Redesigning an antibody Fv against the S1 motif domain of bS1A

An arginine on a target loop was the most distinctive residue of this site, contacted by both antibody chains in the starting model. The target was the S1 motif domain of small ribosomal subunit protein bS1A from Synechocystis sp. All structures and binding effects here were predicted rather than measured, and may be mistaken.

Target sequence: GDIVAGTVFSMESRGALIDIGAKTAAYIPIQEMSINRVDDPEEVLQPNETREFFILTDENEDGQLTLSIR

Starting Fv: VH: QVQLVQSGAEVKKPGSSVKVSCKASGYTFTPSDFSWVRQAPGQGLEYLGYISMVNLRANYNEKFKGRVTITADKSTSTAYMELSSLRSEDTAVYYCARLSYDLKLLIQTDVWGQGTMVTVSS VL: DVVMTQSPLSLPVTLGQPASISCRSSQSLLNSFGNNFLNWFQQRPGQSPRRLIYKASIRDSGVPDRFSGSGSGTDFTLKISRVEAEDVGVYYCMQDLGYEDTFGQGTKLEIK

Backbone model:
């Protein structure tokens, strides 16, 4: 459920790191960036772009946040 | 400190399947992926695919799509790779590797298992 | 498919001397964030691979500073400033842009 605003600050091979204003970065796996297969994640997420993300709470261990656009 | 321990060596006949496991011991949660890479005797490294431990979705090297299945069990911190319709050229050491992120320190860690020898012979 | 080509494939080096390994990709590995998705791995005899460098130039934790990576786009270099006996093994470059990783053929480093 919940929604958080975040800024894309690092692109990784299989996901991206998102600054959500907390002391710990959030993570979005590439498969969560679109309903369809994403061949180029930079078509979905741009450097330093701020946008809204869904919080993916299914297996958030030790307080780490993972995010989804889906 | 994370260690990856893989299942033991296997001898298989052509046309059969093999399933190799890879367990992370000393595991602490964090976004991570398990990748599978193989190495035929005297040869280089060849990527098979990976699974995200965040959403348990797998992606495959197109060369192996249809023959390889990668799954994982979050509760045991174990990834699996199954290769079907085995041929003699599938004889190789199969490695798992785990890439993980420390979201506080913004560093990534790459750890490899010890490898599993799979021999396909008639 | 992104093809990774290493040279040389065999690299005899005198102890204490520098070594340099080249890697070329069939397409650019540079993204719009300014990162090159190029990695270097070391495989010592009888051991699993170990990552030395990621994003072309970032050393992994515990990797000695005598190892350095450089390059951008399609041309990349791994340098060892002073080769030590424990550096014997096979070195692989690997691209991880997108979903499907591909490795170079490997460079066997030997002490002559």
């Amino acid at each position: 459920g919940d929604i958080v605003a975040g800024t894309v600050f690092s692109m990784e091979s299989r996901g991206a790191l998102i600054d959500i204003g907390a002391k710990t970065a959030a993570y979005i796996p590439i498969q969560e960036m679109s309903i369809n297969r994403v061949d180029d994640p930079e078509e979905v997420l741009q450097p330093n772009e701020t946008r809204e993300f869904f919080i993916l709470t299914d297996e958030n261990e030790d307080g780490q946040l993972t995010l989804s656009i889906r | 400190q994370v260690q990856l321990v893989q299942s033991g060596a296997e001898v298989k006949k052509p046309g059969s399947s093999v399933k190799v496991s890879c367990k992370a011991s000393g595991y602490t949660f964090t976004p991570s992926d398990f990748s599978w890479v193989r190495q035929a005797p005297g040869q280089g490294l060849e990527y098979l695919g990976y699974i995200s431990m965040v959403n348990l979705r797998a992606n495959y090297n197109e060369k192996f799509k249809g023959r390889v299945t990668i799954t994982a069990d979050k509760s045991t911190s174990t990834a699996y790779m199954e290769l079907s319709s085995l041929r003699s050229e599938d004889t190789a050491v199969y490695y798992c590797a785990r890439l993980s992120y420390d979201l506080k320190l913004l560093i990534q860690t790459d750890v490899w298992g010890q490898g599993t020898m799979v021999t396909v012979s008639s | 498919d992104v093809v990774m080509t290493q040279s040389p494939l065999s690299l005899p080096v005198t102890l204490g001397q520098p070594a340099s390994i080249s890697c070329r990709s069939s397409q650019s590995l540079l993204n719009s964030f300014g990162n090159n998705f190029l990695n270097w791995f070391q495989q010592r005899p009888g051991q699993s691979p170990r990552r030395l460098i990621y994003k072309a130039s970032i050393r992994d934790s515990g990797v000695p500073d005598r190892f350095s990576g450089s390059g951008s786009g399609t041309d990349f270099t791994l340098k060892i400033s002073r080769v030590e006996a424990e550096d014997v093994g096979v070195y692989y470059c690997m691209q991880d842009l997108g979903y499907e990783d591909t490795f170079g053929q490997g460079t066997k480093l030997e002490i002559k």

Binder residues carry H: or L: for the heavy or light chain, and target residues have no prefix. Numbering is sequential along each chain, not by an antibody scheme.

The arginine, R14, lay against H:D33 and H:Y50 and formed a salt bridge with L:D101. Heavy-chain loops gathered around the strand bearing Y27, while CDR-L1 covered V8 through M11 and reached E42.

1. H:D110M, in CDR-H3, outperformed the starting design in silico and was carried forward. Neither the aspartate nor the methionine made lasting contact with the target. Elsewhere, H:N59 gained a hydrogen bond to Q31, and CDR-L1 lost some packing on Q46 and M11. Removing the charge may have altered how the loop sat, but the contacts gave no clear explanation.

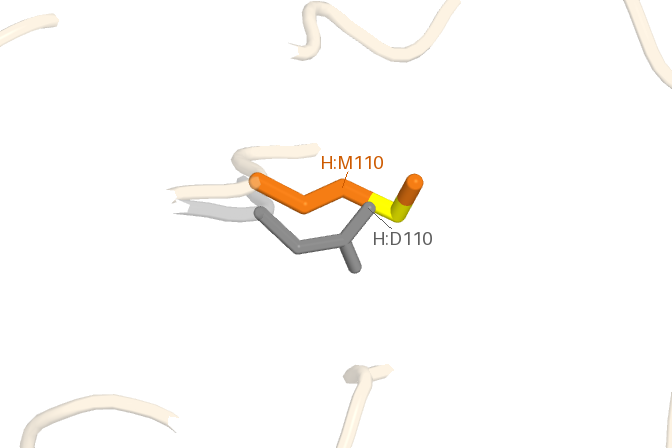
H:D110M, with the old side chain gray and the new one orange; target residues, blue in close-ups, were too distant to draw. Each close-up shows one of several predicted models, with close polar atoms joined by dashes; the description keeps to bonds found in a majority of the models.

2. Pairing H:Y50D with H:N55K in CDR-H2 gave a variant that underperformed the best design so far by a wide margin in silico. H:Y50 had rested against R14 and hydrogen-bonded to Q31, while H:N55 had hydrogen-bonded to E32. The variant could not be placed reliably on the target, so its new contacts were unknown and neither swap could be blamed alone.

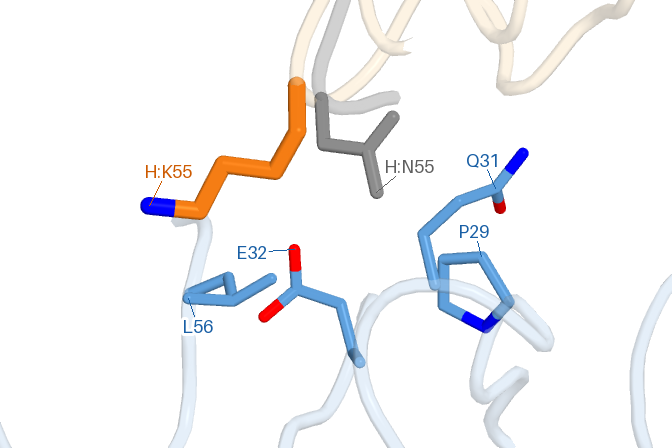
H:N55K with target residues P29, Q31, E32 and L56.

3. The variant with H:S52Q in CDR-H2 and L:N35H in CDR-L1 underperformed in silico. Both original residues had only grazed the target. The glutamine now met P29 and hydrogen-bonded to the backbone of R14 and Q31, and the histidine to that of M11. However, H:V54 left Y27 and H:N59 lost Q31, suggesting that the larger side chains made their bonds at the expense of existing contacts.

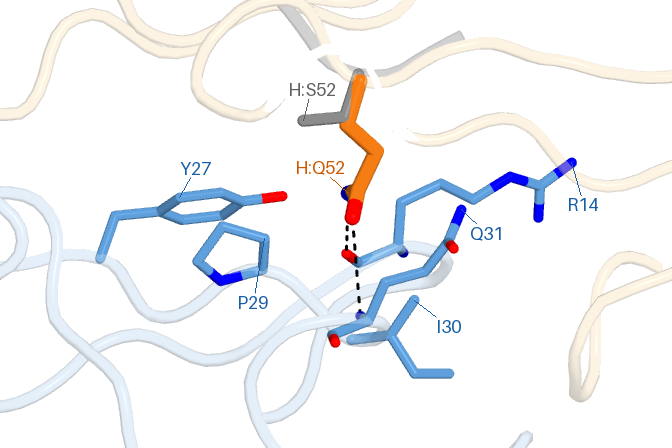
H:S52Q with target residues R14, Y27, P29, I30 and Q31.

4. L:F37L in CDR-L1 and L:Y99F in CDR-L3 together made little difference in silico and were not kept. The leucine gave up most of the ring's contact with E12 and S13. The new phenylalanine still lay against I30, R37 and V38 but, lacking a hydroxyl, could not bond to the V38 backbone. New CDR-L1 hydrogen bonds to S10 and M11 may have compensated.

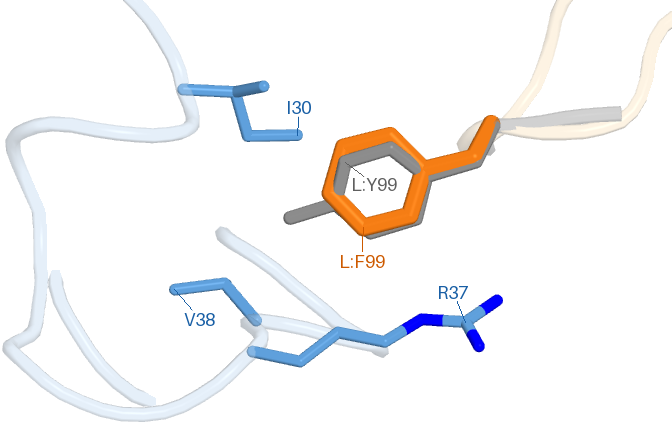
L:Y99F beside target residues I30, R37 and V38.

5. With H:L103Q in CDR-H3 and L:N35F in CDR-L1, the design underperformed in silico. The glutamine kept the leucine's main-chain bond to A25 and added hydrogen bonds to the backbone of A25 and L65, but no longer packed against A26. The phenylalanine settled on S10 and M11, while nearby L:F33 lost F9. Either burying a polar amide or crowding CDR-L1 could have been costly.

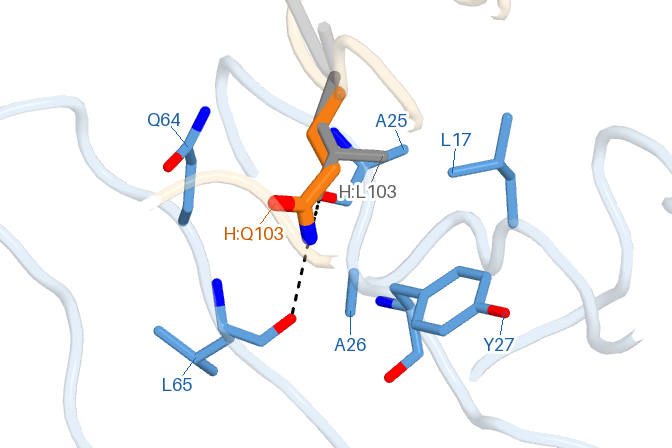
H:L103Q among target residues A25, A26, Y27, Q64 and L65.

6. The single swap H:V54I, in CDR-H2, came out about level in silico, so valine stayed. Isoleucine touched the same residues, Y27, P29 and T66. This patch apparently had room for an extra carbon but offered little in return.

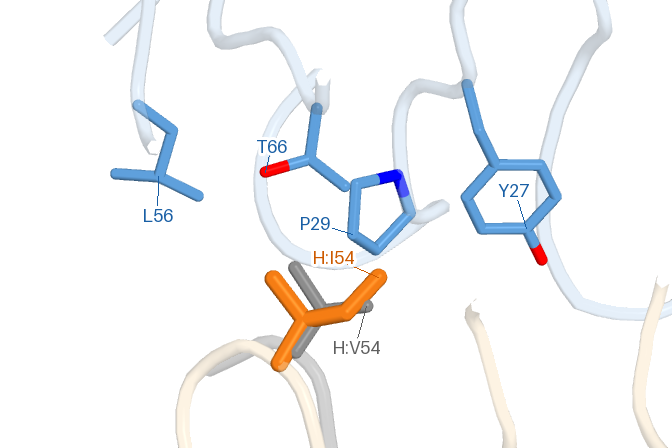
H:V54I against target residues Y27, P29, L56 and T66.

7. L:N35D, in CDR-L1, roughly matched the best design so far in silico and was set aside. Asparagine had brushed S10 and M11, and aspartate brushed only M11. L:K55 gained a hydrogen bond to the M11 backbone as L:D96 lost its bond to S13. A negative charge seemed tolerable here when the size stayed the same.

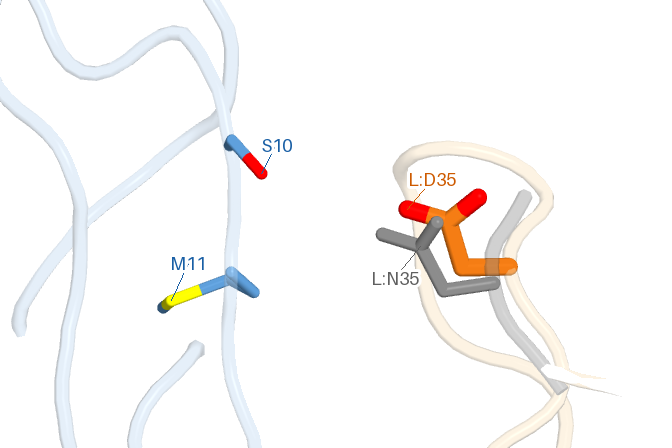
L:N35D near target residues S10 and M11.

8. The CDR-H1 swaps H:P31H and H:D33T together underperformed in silico. Histidine kept the proline's contact with Y27 and added a hydrogen bond to T66, and threonine lay against R14 as aspartate had. The backbone of H:F29, though, lost its hydrogen bond to N60. Proline restricts the main chain, so its removal may have loosened the loop.

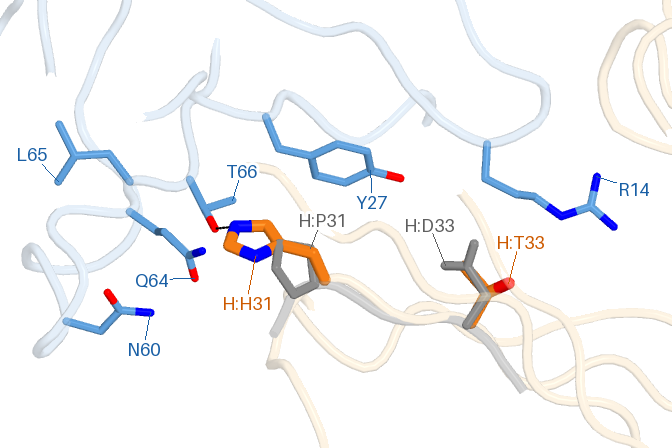
H:P31H and H:D33T with target residues including R14, Y27, N60 and T66.

9. Combining H:D33T with H:S52D in CDR-H2 outperformed the best design so far in silico, and both swaps were kept. Threonine again preserved the contact with R14. Where serine had hardly reached the target, aspartate packed against P29 and hydrogen-bonded to Y27. In effect a carboxylate moved from CDR-H1 to CDR-H2, where a short acceptor may have fitted better than the earlier glutamine, although neither swap was tested alone.

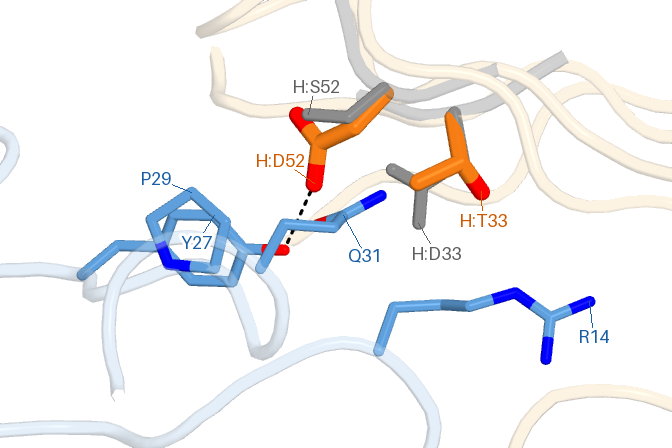
H:S52D and H:D33T with target residues R14, Y27, P29 and Q31.

10. H:Y50Q with H:N55K, both in CDR-H2, underperformed heavily in silico. Glutamine touched and hydrogen-bonded to R14 but lacked the tyrosine's bond to Q31. Lysine lay along E32 and L56 without the asparagine's hydrogen bond, despite the complementary charge of E32. H:D52 also lost Y27, and H:V54 left Y27 and P29 for L56, suggesting that the whole loop had shifted.

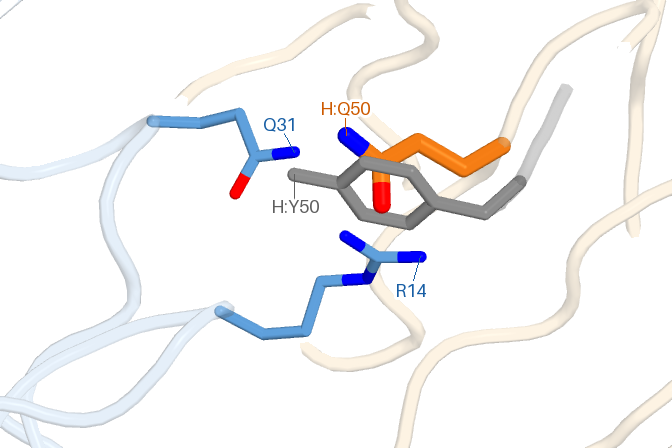
H:Y50Q beside target residues R14 and Q31.

11. A variant carrying H:Y27R in CDR-H1 and H:L106Y in CDR-H3 left performance essentially unchanged in silico and was dropped. The original H:Y27 had touched and hydrogen-bonded to D62, whereas arginine found no stable partner. H:Y106 kept the leucine's contact with F9 and extended to A25. The gain and loss may have cancelled, or neither mattered much.

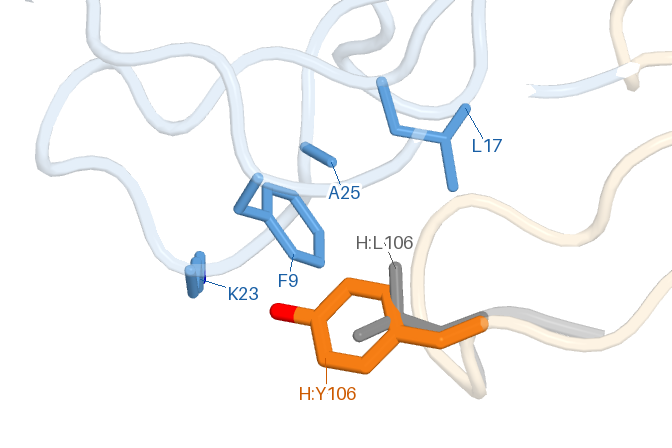
H:L106Y with target residues F9, L17, K23 and A25.

12. L:F37L, this time with L:Y99Q in CDR-L3, outperformed in silico, and the pair was carried forward. Leucine again only skimmed M11, E12 and S13. Glutamine kept I30, released R37 and V38, and hydrogen-bonded to the S13 backbone, while framework residue H:E62 gained a salt bridge with R37. Comparison with variant 4 suggested that a flexible polar side chain suited this spot better than a ring, though the heavy chain had also changed in between.

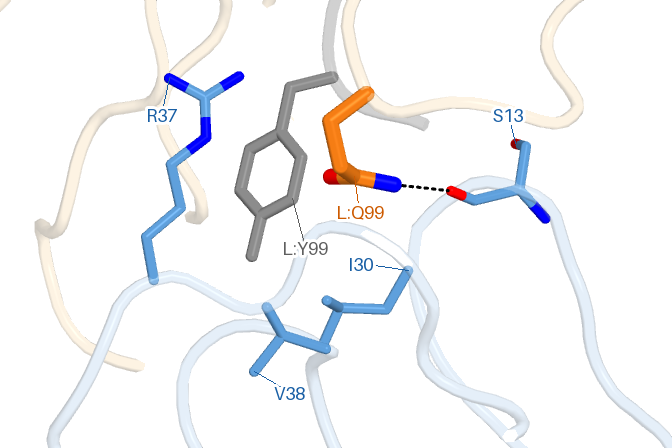
L:Y99Q with target residues S13, I30, R37 and V38.

13. Introducing H:L105T in CDR-H3 and L:E100P in CDR-L3 brought no real change in silico, and neither was retained. Neither leucine nor threonine engaged the target steadily. Proline removed the glutamate's salt bridge with R37, perhaps tolerably because H:E62 still supplied one. L:Q99 also lost S13 and I30, which cast doubt on those contacts as the source of the previous gain.

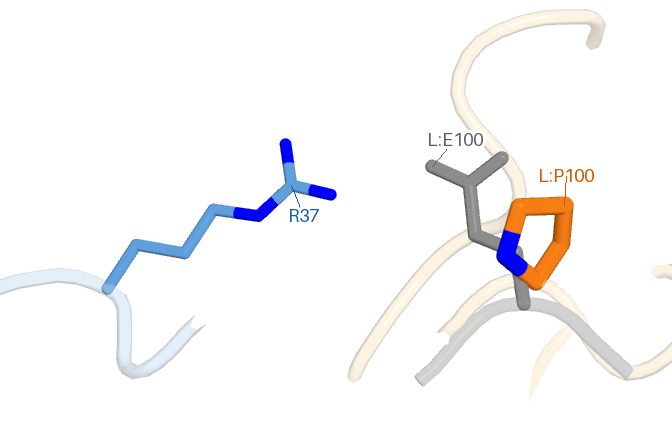
L:E100P near target residue R37.

14. H:T33Q in CDR-H1 plus L:S32Y in CDR-L1 underperformed sharply in silico. Glutamine stayed against R14 and added a hydrogen bond to Y27. Tyrosine kept the main-chain bond to E42 but replaced the serine's side-chain bond with packing. Meanwhile H:V54 lost P29 and H:Q108 lost its bond to E12. Both swaps added bulk at existing contacts, and either may have disturbed the fit.

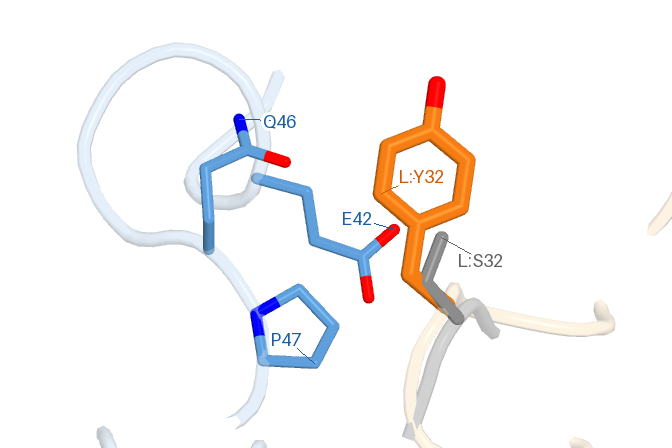
L:S32Y beside target residues E42, Q46 and P47.

15. H:R57L in CDR-H2, combined with L:N35D, ran about even with the best design so far in silico and was not adopted. Leucine preserved the packing and main-chain bond to Q31 while removing a positive charge near R70. L:N35 had by now formed hydrogen bonds to S10 and the M11 backbone, which aspartate lost. Relief of repulsion may have offset that loss.

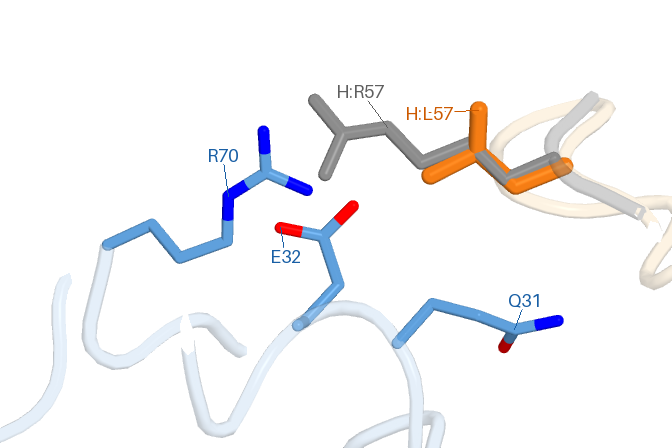
H:R57L with target residues Q31, E32 and R70.

The best design overall was variant 12, carrying H:D33T, H:S52D, H:D110M, L:F37L and L:Y99Q. It far outperformed the start in silico, although its interface was predicted with only moderate confidence.

Final Fv: VH: QVQLVQSGAEVKKPGSSVKVSCKASGYTFTPSTFSWVRQAPGQGLEYLGYIDMVNLRANYNEKFKGRVTITADKSTSTAYMELSSLRSEDTAVYYCARLSYDLKLLIQTMVWGQGTMVTVSS VL: DVVMTQSPLSLPVTLGQPASISCRSSQSLLNSFGNNLLNWFQQRPGQSPRRLIYKASIRDSGVPDRFSGSGSGTDFTLKISRVEAEDVGVYYCMQDLGQEDTFGQGTKLEIK

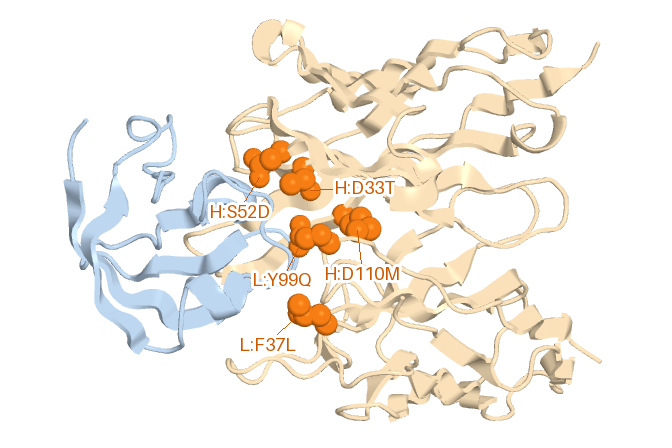
The final complex, with the target pale blue, the binder pale orange and the changed side chains as orange spheres.

Around R14, the predictions favored an aromatic H:Y50, a compact H:T33 and an acidic L:D101. Along P29, Q31 and E32, they favored a short H:D52, a branched hydrophobic residue such as H:V54, and a hydrogen-bonding H:N55. In the final model H:D52 still touched P29, but its bond to Y27 was gone. H:P31, H:Y101 and H:L103 supplied nonpolar packing around Y27. On the light chain, L:F33, which was never varied, covered the strand around F9, the small hydroxyl-bearing L:S32 met E42, and polar L:Q99 was favored in company with L:L37. Acidic side chains paired with R37, and H:M110 helped without direct contact.

The predictions argued most strongly against replacing H:Y50 together with H:N55K, and against enlarging H:T33 and L:S32 together. Variants with a ring in place of L:N35, or without H:P31 or H:L103, also fell behind, though each carried a second swap. Several of these losing variants made new hydrogen bonds, so the modelled target appeared to favor side chains that preserved their neighbors' fit over larger ones that merely added contacts.